# Designing a minibinder for a Pseudomonadaceae NAD-binding protein

The target, an NAD-binding protein from Pseudomonadaceae: LLIRHHDVLARFLSRTGGVIQPPQAEEVEIAAQTARYRDHVIVCGAGELGLTVSEILRHAGVAHLLLEADAQKVEAARAAGAPVFHGDASRPDALLAAGLTHAHLVVLTCAHA

The starting minibinder: QNFYLEEGDVSLEYDGERGRAVLTLDPRDARRIKRGARRLYEAIERRGPEPSEASEILRRKLSALAAAAEPDDEEAFLRRFREALQ

Modelled complex:
């Protein structure tokens, strides 16, 4: 039972690339807009499932944000009032920009590449 | 303290060094999400990390996720949920 602290998140991030990539412009914007977020939930994906999770969290008064790479899904989620940001959650830098070091829960709604 | 729990379409991995959990949801059925979150919440109550600010925040978030879609009375839900585990 000597299991690693090697986590599902590390495997999720590895799926989309093991190669370090340059920073993306939307990640700078995410970091600026979420600089004060603490103890929040990061929801990866803003499709039907991600928005359902977001609605549950909102109803329960739990601070959160969503990351979504598809610009059309971002626009739809914003129209629905969800706290979504345009970003590729499979990139470590996007999660860091969203305050990963201060978040206590990450929800993956796009578990497959 | 690290642990990994899985129930059908839902899994939870807790990283004690970072004080962070990762919840993975299969998009097939919202009812499975609630059921899985309930089972994960109960596992944390039985064998969860030592009390700390991080573990209490995690417990609160998972409880909220498990409860928020259904009952009018969260306190009653949590009470009945705990009783059902005995």
């Amino acid at each position: 039972l000597l299991i690693r602290h090697h986590d599902v998140l590390a495997r999720f991030l590895s799926r989309t690339g093991g190669v370090i990539q340059p920073p993306q412009a939307e990640e700078v914007e995410i970091a600026a807009q979420t600089a004060r977020y603490r103890d929040h939930v990061i929801v990866c994906g803003a499709g039907e499932l991600g928005l359902t999770v977001s609605e549950i969290l909102r109803h329960a008064g739990v601070a959160h944000l969503l990351l979504e790479a598809d610009a059309q899904k971002v626009e739809a989620a914003r129209a629905a009032g969800a706290p979504v940001f345009h970003g590729d959650a499979s990139r470590p830098d996007a999660l860091l920009a969203a305050g990963l070091t201060h978040a206590h829960l990450v929800v993956l709604t796009c578990a497959h590449a | 303290q690290n642990f990994y729990l899985e129930e059908g379409d839902v899994s939870l991995e807790y990283d004690g060094e970072r004080g962070r959990a990762v919840l993975t949801l299969d998009p097939r059925d919202a009812r499975r999400i609630k059921r899985g979150a309930r089972r994960l919440y109960e596992a944390i109550e039985r064998r969860g990390p030592e009390p700390s600010e991080a573990s209490e925040i995690l417990r609160r978030k998972l409880s909220a996720l498990a409860a928020a879609a259904e009952p009018d009375d969260e306190e009653a839900f949590l009470r009945r949920f705990r009783e059902a585990l005995q």

All structures and outcomes here are a model's predictions, plausible but untested by experiment.

## The second helix and nearby strands

Problem: How do proline in place of Ala54 and isoleucine in place of Lys61, in the binder's second helix, affect complex formation? Ala54 grazes the target's His104; Lys61 hydrogen-bonds to its Asp39 backbone and touches His40, Val41, Val62 and Leu105.

Solution: Complex formation is predicted to be favoured, making this variant the current lead. The binder shifts, setting Pro54 against the target's His104 and Ile61 against Leu57. This greasy patch may suit isoleucine better than charged lysine.

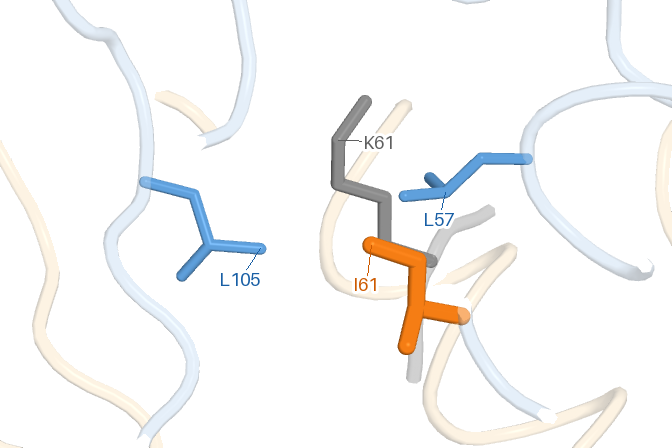
Isoleucine (orange) in place of Lys61 (gray, old binder overlaid on the new pose), with target Leu57 and Leu105 (blue). Throughout, dashed lines are the polar contacts of just the one model drawn; the discussion ignores those that don't recur across predictions.

Problem: What do arginine in place of Glu13 and alanine in place of Ile61 do to recognition? Glu13, on the second strand, touches the target's His6, Asp7 and Val8, with hydrogen bonds to backbone; Ile61 meets Leu57.

Solution: Predicted recognition suffers. The binder shifts, Arg13 finds no lasting partner, and Ala61, probably too small, only skims the greasy patch.

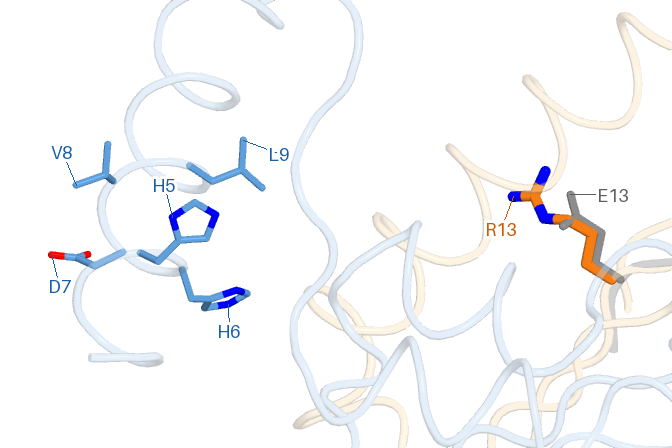
Arginine in place of Glu13, with target His5 through Leu9.

Problem: True or false: glutamine in place of Ala21, tyrosine in place of Pro54 and tryptophan in place of Leu65 would boost affinity. Ala21, on the third strand, pairs backbones with the target's His104 and Val106; Pro54 touches His104, and Leu65 touches Ile56.

Solution: False; predicted affinity goes down. The pairing survives, but both new aromatics lose contact, perhaps being too bulky.

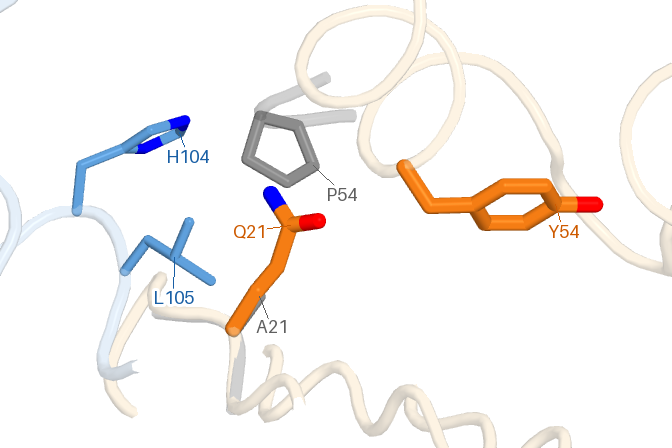
Glutamine in place of Ala21 and tyrosine in place of Pro54, with target His104 and Leu105.

Problem: Does a variant with phenylalanine in place of Ala21, leucine in place of Ile33 and asparagine in place of Ile61 lose affinity? Ala21 pairs backbones, first-helix Ile33 touches the target's Leu49, and Ile61 its Leu57.

Solution: Yes, modelled affinity is lost. The binder shifts and Phe21 reaches the target's Leu105, but Leu33 only brushes Leu49 and Asn61 disengages, probably too polar for its surroundings.

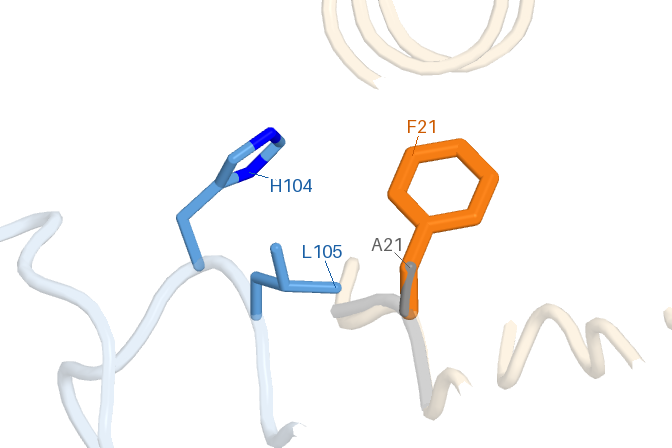
Phenylalanine in place of Ala21, with target His104 and Leu105.

## Around the target's His104

Problem: Predict how tryptophan in place of Arg20 and tyrosine in place of Ile33 affect complex formation. Third-strand Arg20 touches the target's Leu100 and His104 and hydrogen-bonds to the Leu100 backbone; Ile33 meets Leu49.

Solution: Complex formation is predicted to be disfavoured. The binder shifts; Tyr33 keeps its contact, but Trp20 merely grazes the target's Ala103 and His104. Losing the hydrogen bond may contribute.

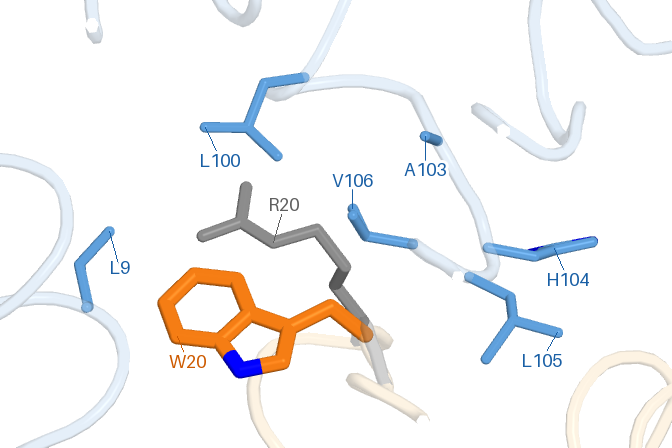
Tryptophan in place of Arg20, with target Leu100, Ala103 and His104.

Problem: Can you work out how lysine in place of Arg20 and arginine in place of Glu53 affect recognition? Arg20 bonds to the target's Leu100 backbone; second-helix Glu53 has no steady partner.

Solution: Predicted recognition improves, and this becomes the current lead. Lys20 hydrogen-bonds to the target's backbone at Leu100, Thr101 and Ala103 and touches Leu9 and Leu13, while Arg53 meets His104. Lysine's amine probably suits the carbonyls at this helix end, though either mutation could be responsible.

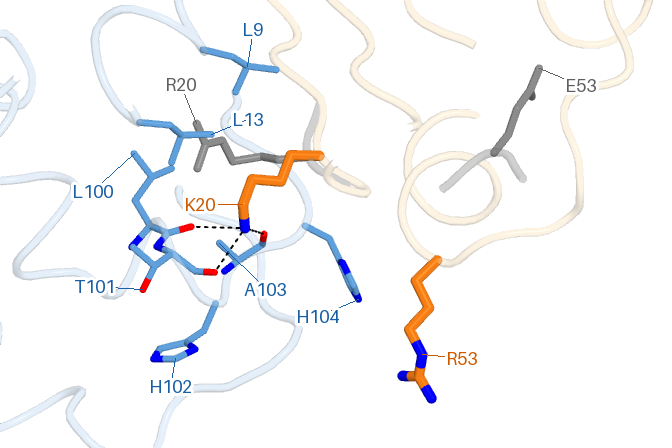
Lysine in place of Arg20 and arginine in place of Glu53, with target Leu100 through His104.

Problem: True or false: proline in place of Gly19 and glutamate in place of Ala64 would boost affinity. Third-strand Gly19 brushes the target's His104; second-helix Ala64 rests on Ile56.

Solution: False; predicted affinity plunges, and no reliable complex emerges. Proline may distort the strand, or glutamate may put charge against a nonpolar surface.

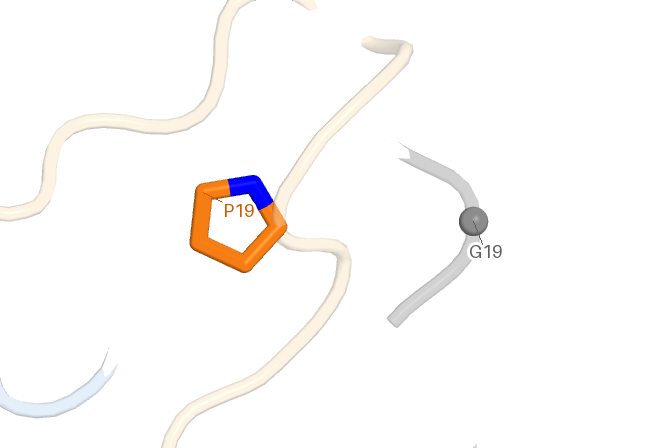
Proline in place of Gly19, overlaid on the earlier design's pose, with no target residue near enough to draw.

## The third strand and its surroundings

Problem: Does a variant with aspartate in place of Thr24, alanine in place of Leu25 and lysine in place of Arg53 lose affinity? Thr24 touches the target's His5 and Leu108; Leu25 touches Leu49 and Val107 and pairs backbones with Leu108; Arg53 meets His104.

Solution: Yes, predicted affinity falls steeply. Asp24 and Lys53 keep their partners, but Ala25 retains only the backbone pairing, suggesting that leucine's nonpolar bulk matters.

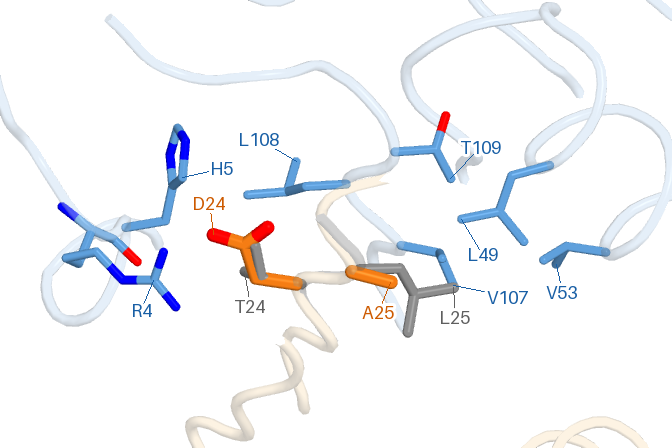
Alanine in place of Leu25 and aspartate in place of Thr24, with target Leu49, Val107 and Leu108.

Problem: How do leucine in place of Lys20, leucine in place of Pro49 and threonine in place of Phe81 affect complex formation? Lys20 bonds to the target's backbone, loop residue Pro49 has no steady contact, and third-helix Phe81 touches the target's Thr52 and Ile56.

Solution: Complex formation is predicted to be strongly favoured, and this variant becomes the current lead. Leu20 nestles among the target's Leu9, Leu100, Ala103, His104 and Leu105, perhaps compensating for lost hydrogen bonds. Binder Leu49 stays clear and Thr81 keeps only Thr52, so contacts leave the large gain partly unexplained.

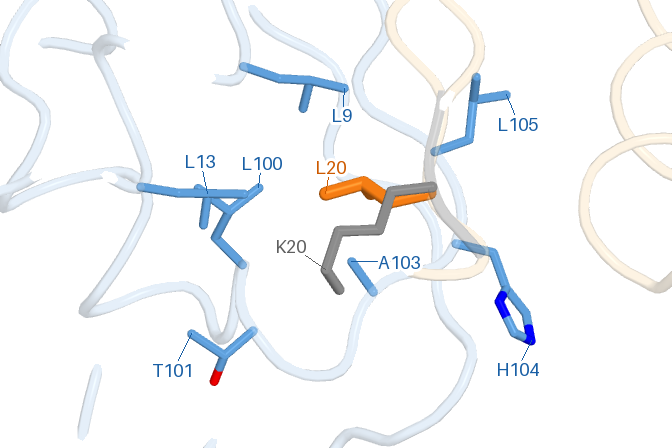
Leucine in place of Lys20, with target Leu9, Leu100 and Leu105.

Problem: What happens to recognition with glycine in place of Ala21, glutamine in place of Arg28 and histidine in place of Leu58? Ala21 pairs backbones, loop residue Arg28 grazes the target's His112, and second-helix Leu58 meets Leu105.

Solution: Predicted recognition suffers. Gly21 still pairs, Gln28 disengages, and His58 only skims the target's Leu105. Glycine's flexibility or histidine's polarity could be the cost.

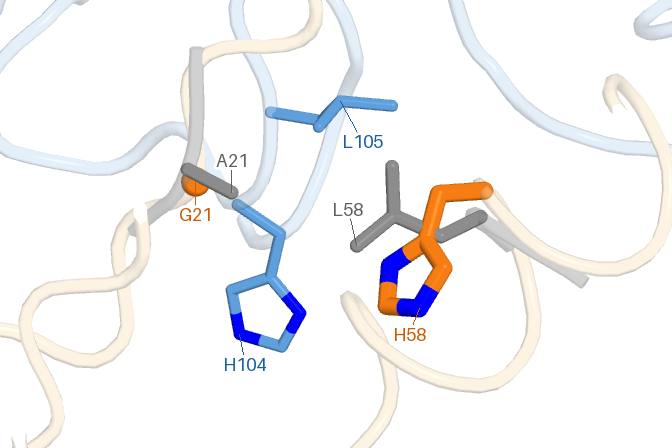
Glycine in place of Ala21 and histidine in place of Leu58, with target His104 and Leu105.

Problem: True or false: phenylalanine in place of Tyr4, aspartate in place of Gly19 and tyrosine in place of Leu23 would boost affinity. First-strand Tyr4 hydrogen-bonds to the target's His5, and Gly19's backbone to His104; Leu23 touches Val107 and pairs with Val106 and Leu108.

Solution: False; predicted affinity drops sharply. Tyr23 keeps its contacts, but Phe4, lacking a hydroxyl, and Asp19 both lose their hydrogen bonds, which may explain the fall.

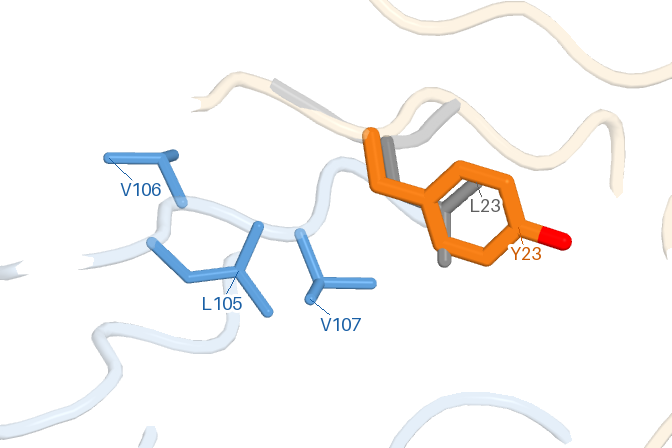
Tyrosine in place of Leu23, with target Leu105, Val106 and Val107.

Problem: Does a variant with arginine in place of Leu20, leucine in place of Lys34 and proline in place of Leu49 lose affinity? Leu20 sits between the target's Leu9 and Leu105; the other two have no steady contact.

Solution: Yes, much predicted affinity is lost. Arg20 holds only the target's Leu100, perhaps fitting poorly. Positions 34 and 49 stay clear, though indirect effects remain possible.

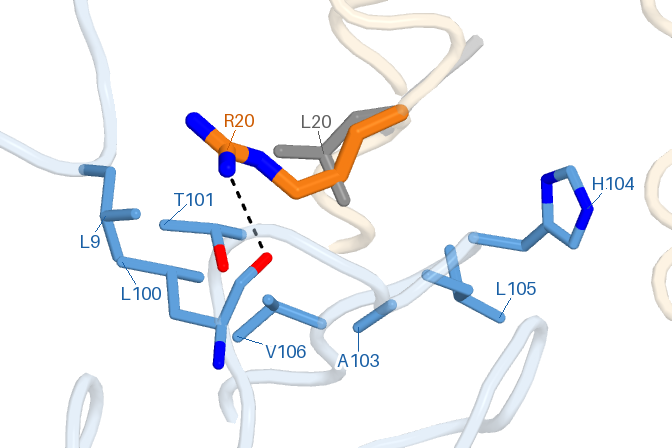
Arginine in place of Leu20, with target Leu9, Leu100 and Leu105.

## Contacts with the target's helices

Problem: Predict how methionine in place of Glu13, threonine in place of Val22 and arginine in place of Leu65 affect complex formation. Glu13 hydrogen-bonds to the target's Val8 and Leu9 backbone; Val22 touches both, plus Val106 and Leu108; Leu65 meets Ile56.

Solution: Complex formation is predicted to be strongly disfavoured. The binder shifts, Met13 touches only the target's Asp7, Thr22 keeps just Leu9 and Leu108, and Arg65 disengages. Lost hydrogen bonds and polar groups at greasy sites probably both hurt.

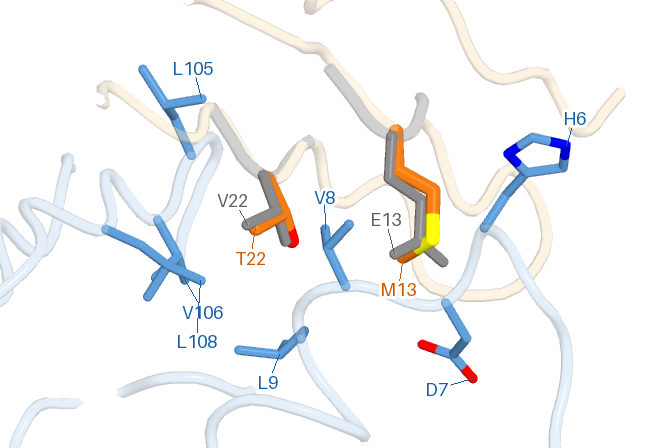
Methionine in place of Glu13 and threonine in place of Val22, with target Asp7, Leu9 and Leu108.

Problem: How do aspartate in place of Leu20 and tyrosine in place of Ile61 affect recognition? Leu20 touches the target's Leu9 and Leu100, and Ile61 its Leu57.

Solution: Predicted recognition suffers badly, leaving no trustworthy complex. Aspartate probably suits neither leucines nor backbone carbonyls, and tyrosine may crowd its site.

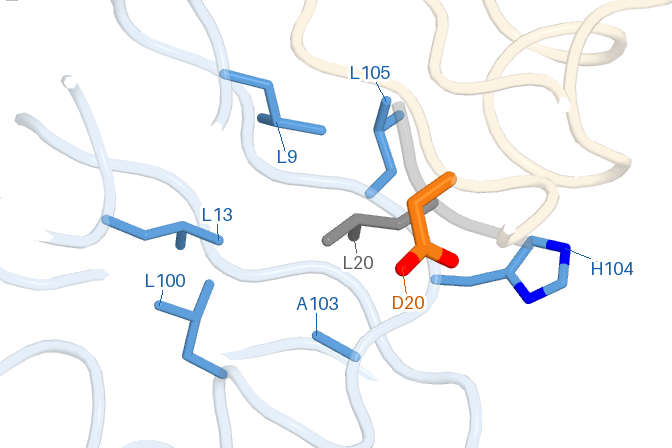
Aspartate in place of Leu20, with target Leu9, Leu13 and Leu100.

Problem: True or false: lysine in place of Leu20 and threonine in place of Ile33 would boost affinity. Leu20 lies among the target's leucines; Ile33 touches its Leu49.

Solution: True, predicted affinity goes up, and this becomes the current lead. Lys20 touches the target's Phe12 and hydrogen-bonds to the Thr101 and Ala103 backbone; Thr33 only brushes Leu49, and Ile61 gains Val53. Lysine may serve both nonpolar and polar neighbours. Its return also hints that positions 49 or 81 contributed to the earlier large gain.

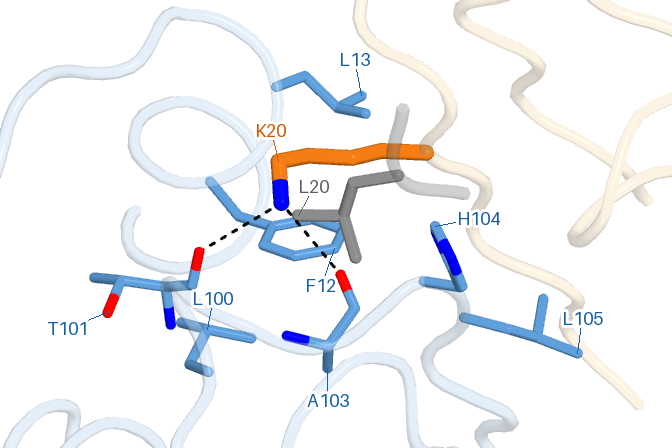
Lysine in place of Leu20, with target Phe12, Thr101 and Ala103.

Problem: Does a variant with tryptophan in place of Thr24, lysine in place of Leu25 and aspartate in place of Arg53 lose affinity? Thr24 touches the target's Leu108; Leu25 touches Leu49, Val107 and Thr109; Arg53 meets His104.

Solution: Yes, predicted affinity collapses, with no dependable complex. Burying lysine's charge is one plausible cause, though any of the three could contribute.

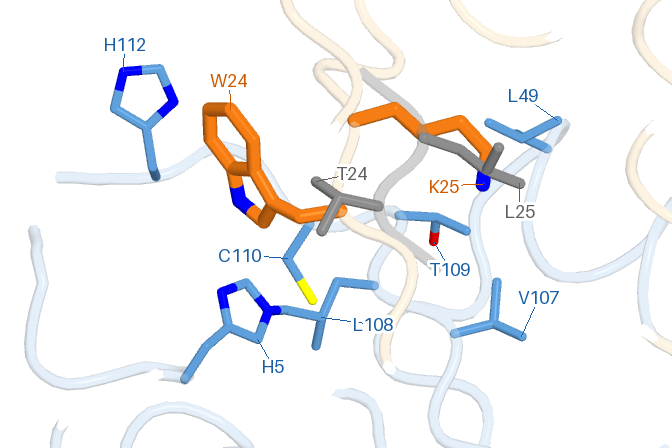
Lysine in place of Leu25 and tryptophan in place of Thr24, with target Leu49, Val107 and Leu108.

## What this target wants

The best design, predicted to bind far better than the start, carries Lys20, Thr33, Leu49, Arg53, Pro54, Ile61 and Thr81.

Its sequence: QNFYLEEGDVSLEYDGERGKAVLTLDPRDARRTKRGARRLYEAIERRGLEPSRPSEILRRILSALAAAAEPDDEEAFLRRTREALQ

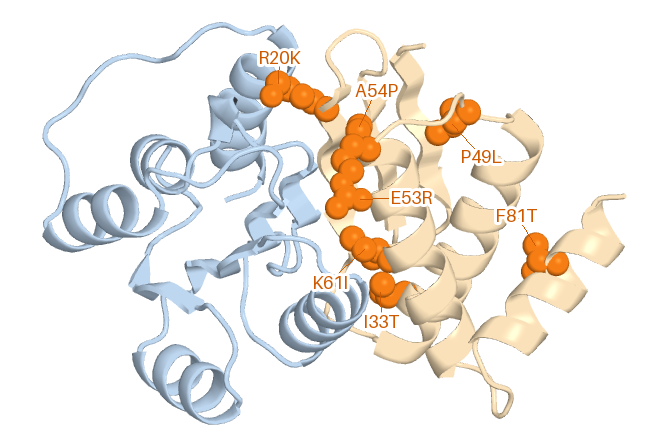
The final complex, target pale blue and binder pale orange, with side chains that differ from the start as orange spheres.

Because mutations came in groups, individual roles remain inferences. The predictions favour a binder strand whose Ala21, Leu23 and Leu25 pair backbones with the target's His104, Val106 and Leu108, with nonpolar Val22 and Leu25 covering neighbouring leucines. Position 20 suits lysine, which reaches backbone carbonyls, or leucine, which packs.

On the binder's second helix, they favour Arg53 and Pro54 against the target's His104, and aliphatic Ile61, Ala64 and Leu65 against its Val53, Ile56 and Leu57. They also favour keeping the binder's Glu13 and Gly19, and avoiding aspartate at 20, bulky aromatics at 20, 54, 61 or 65, truncation at 25 or 61, and polar or charged groups at 22, 25, 61, 64 or 65.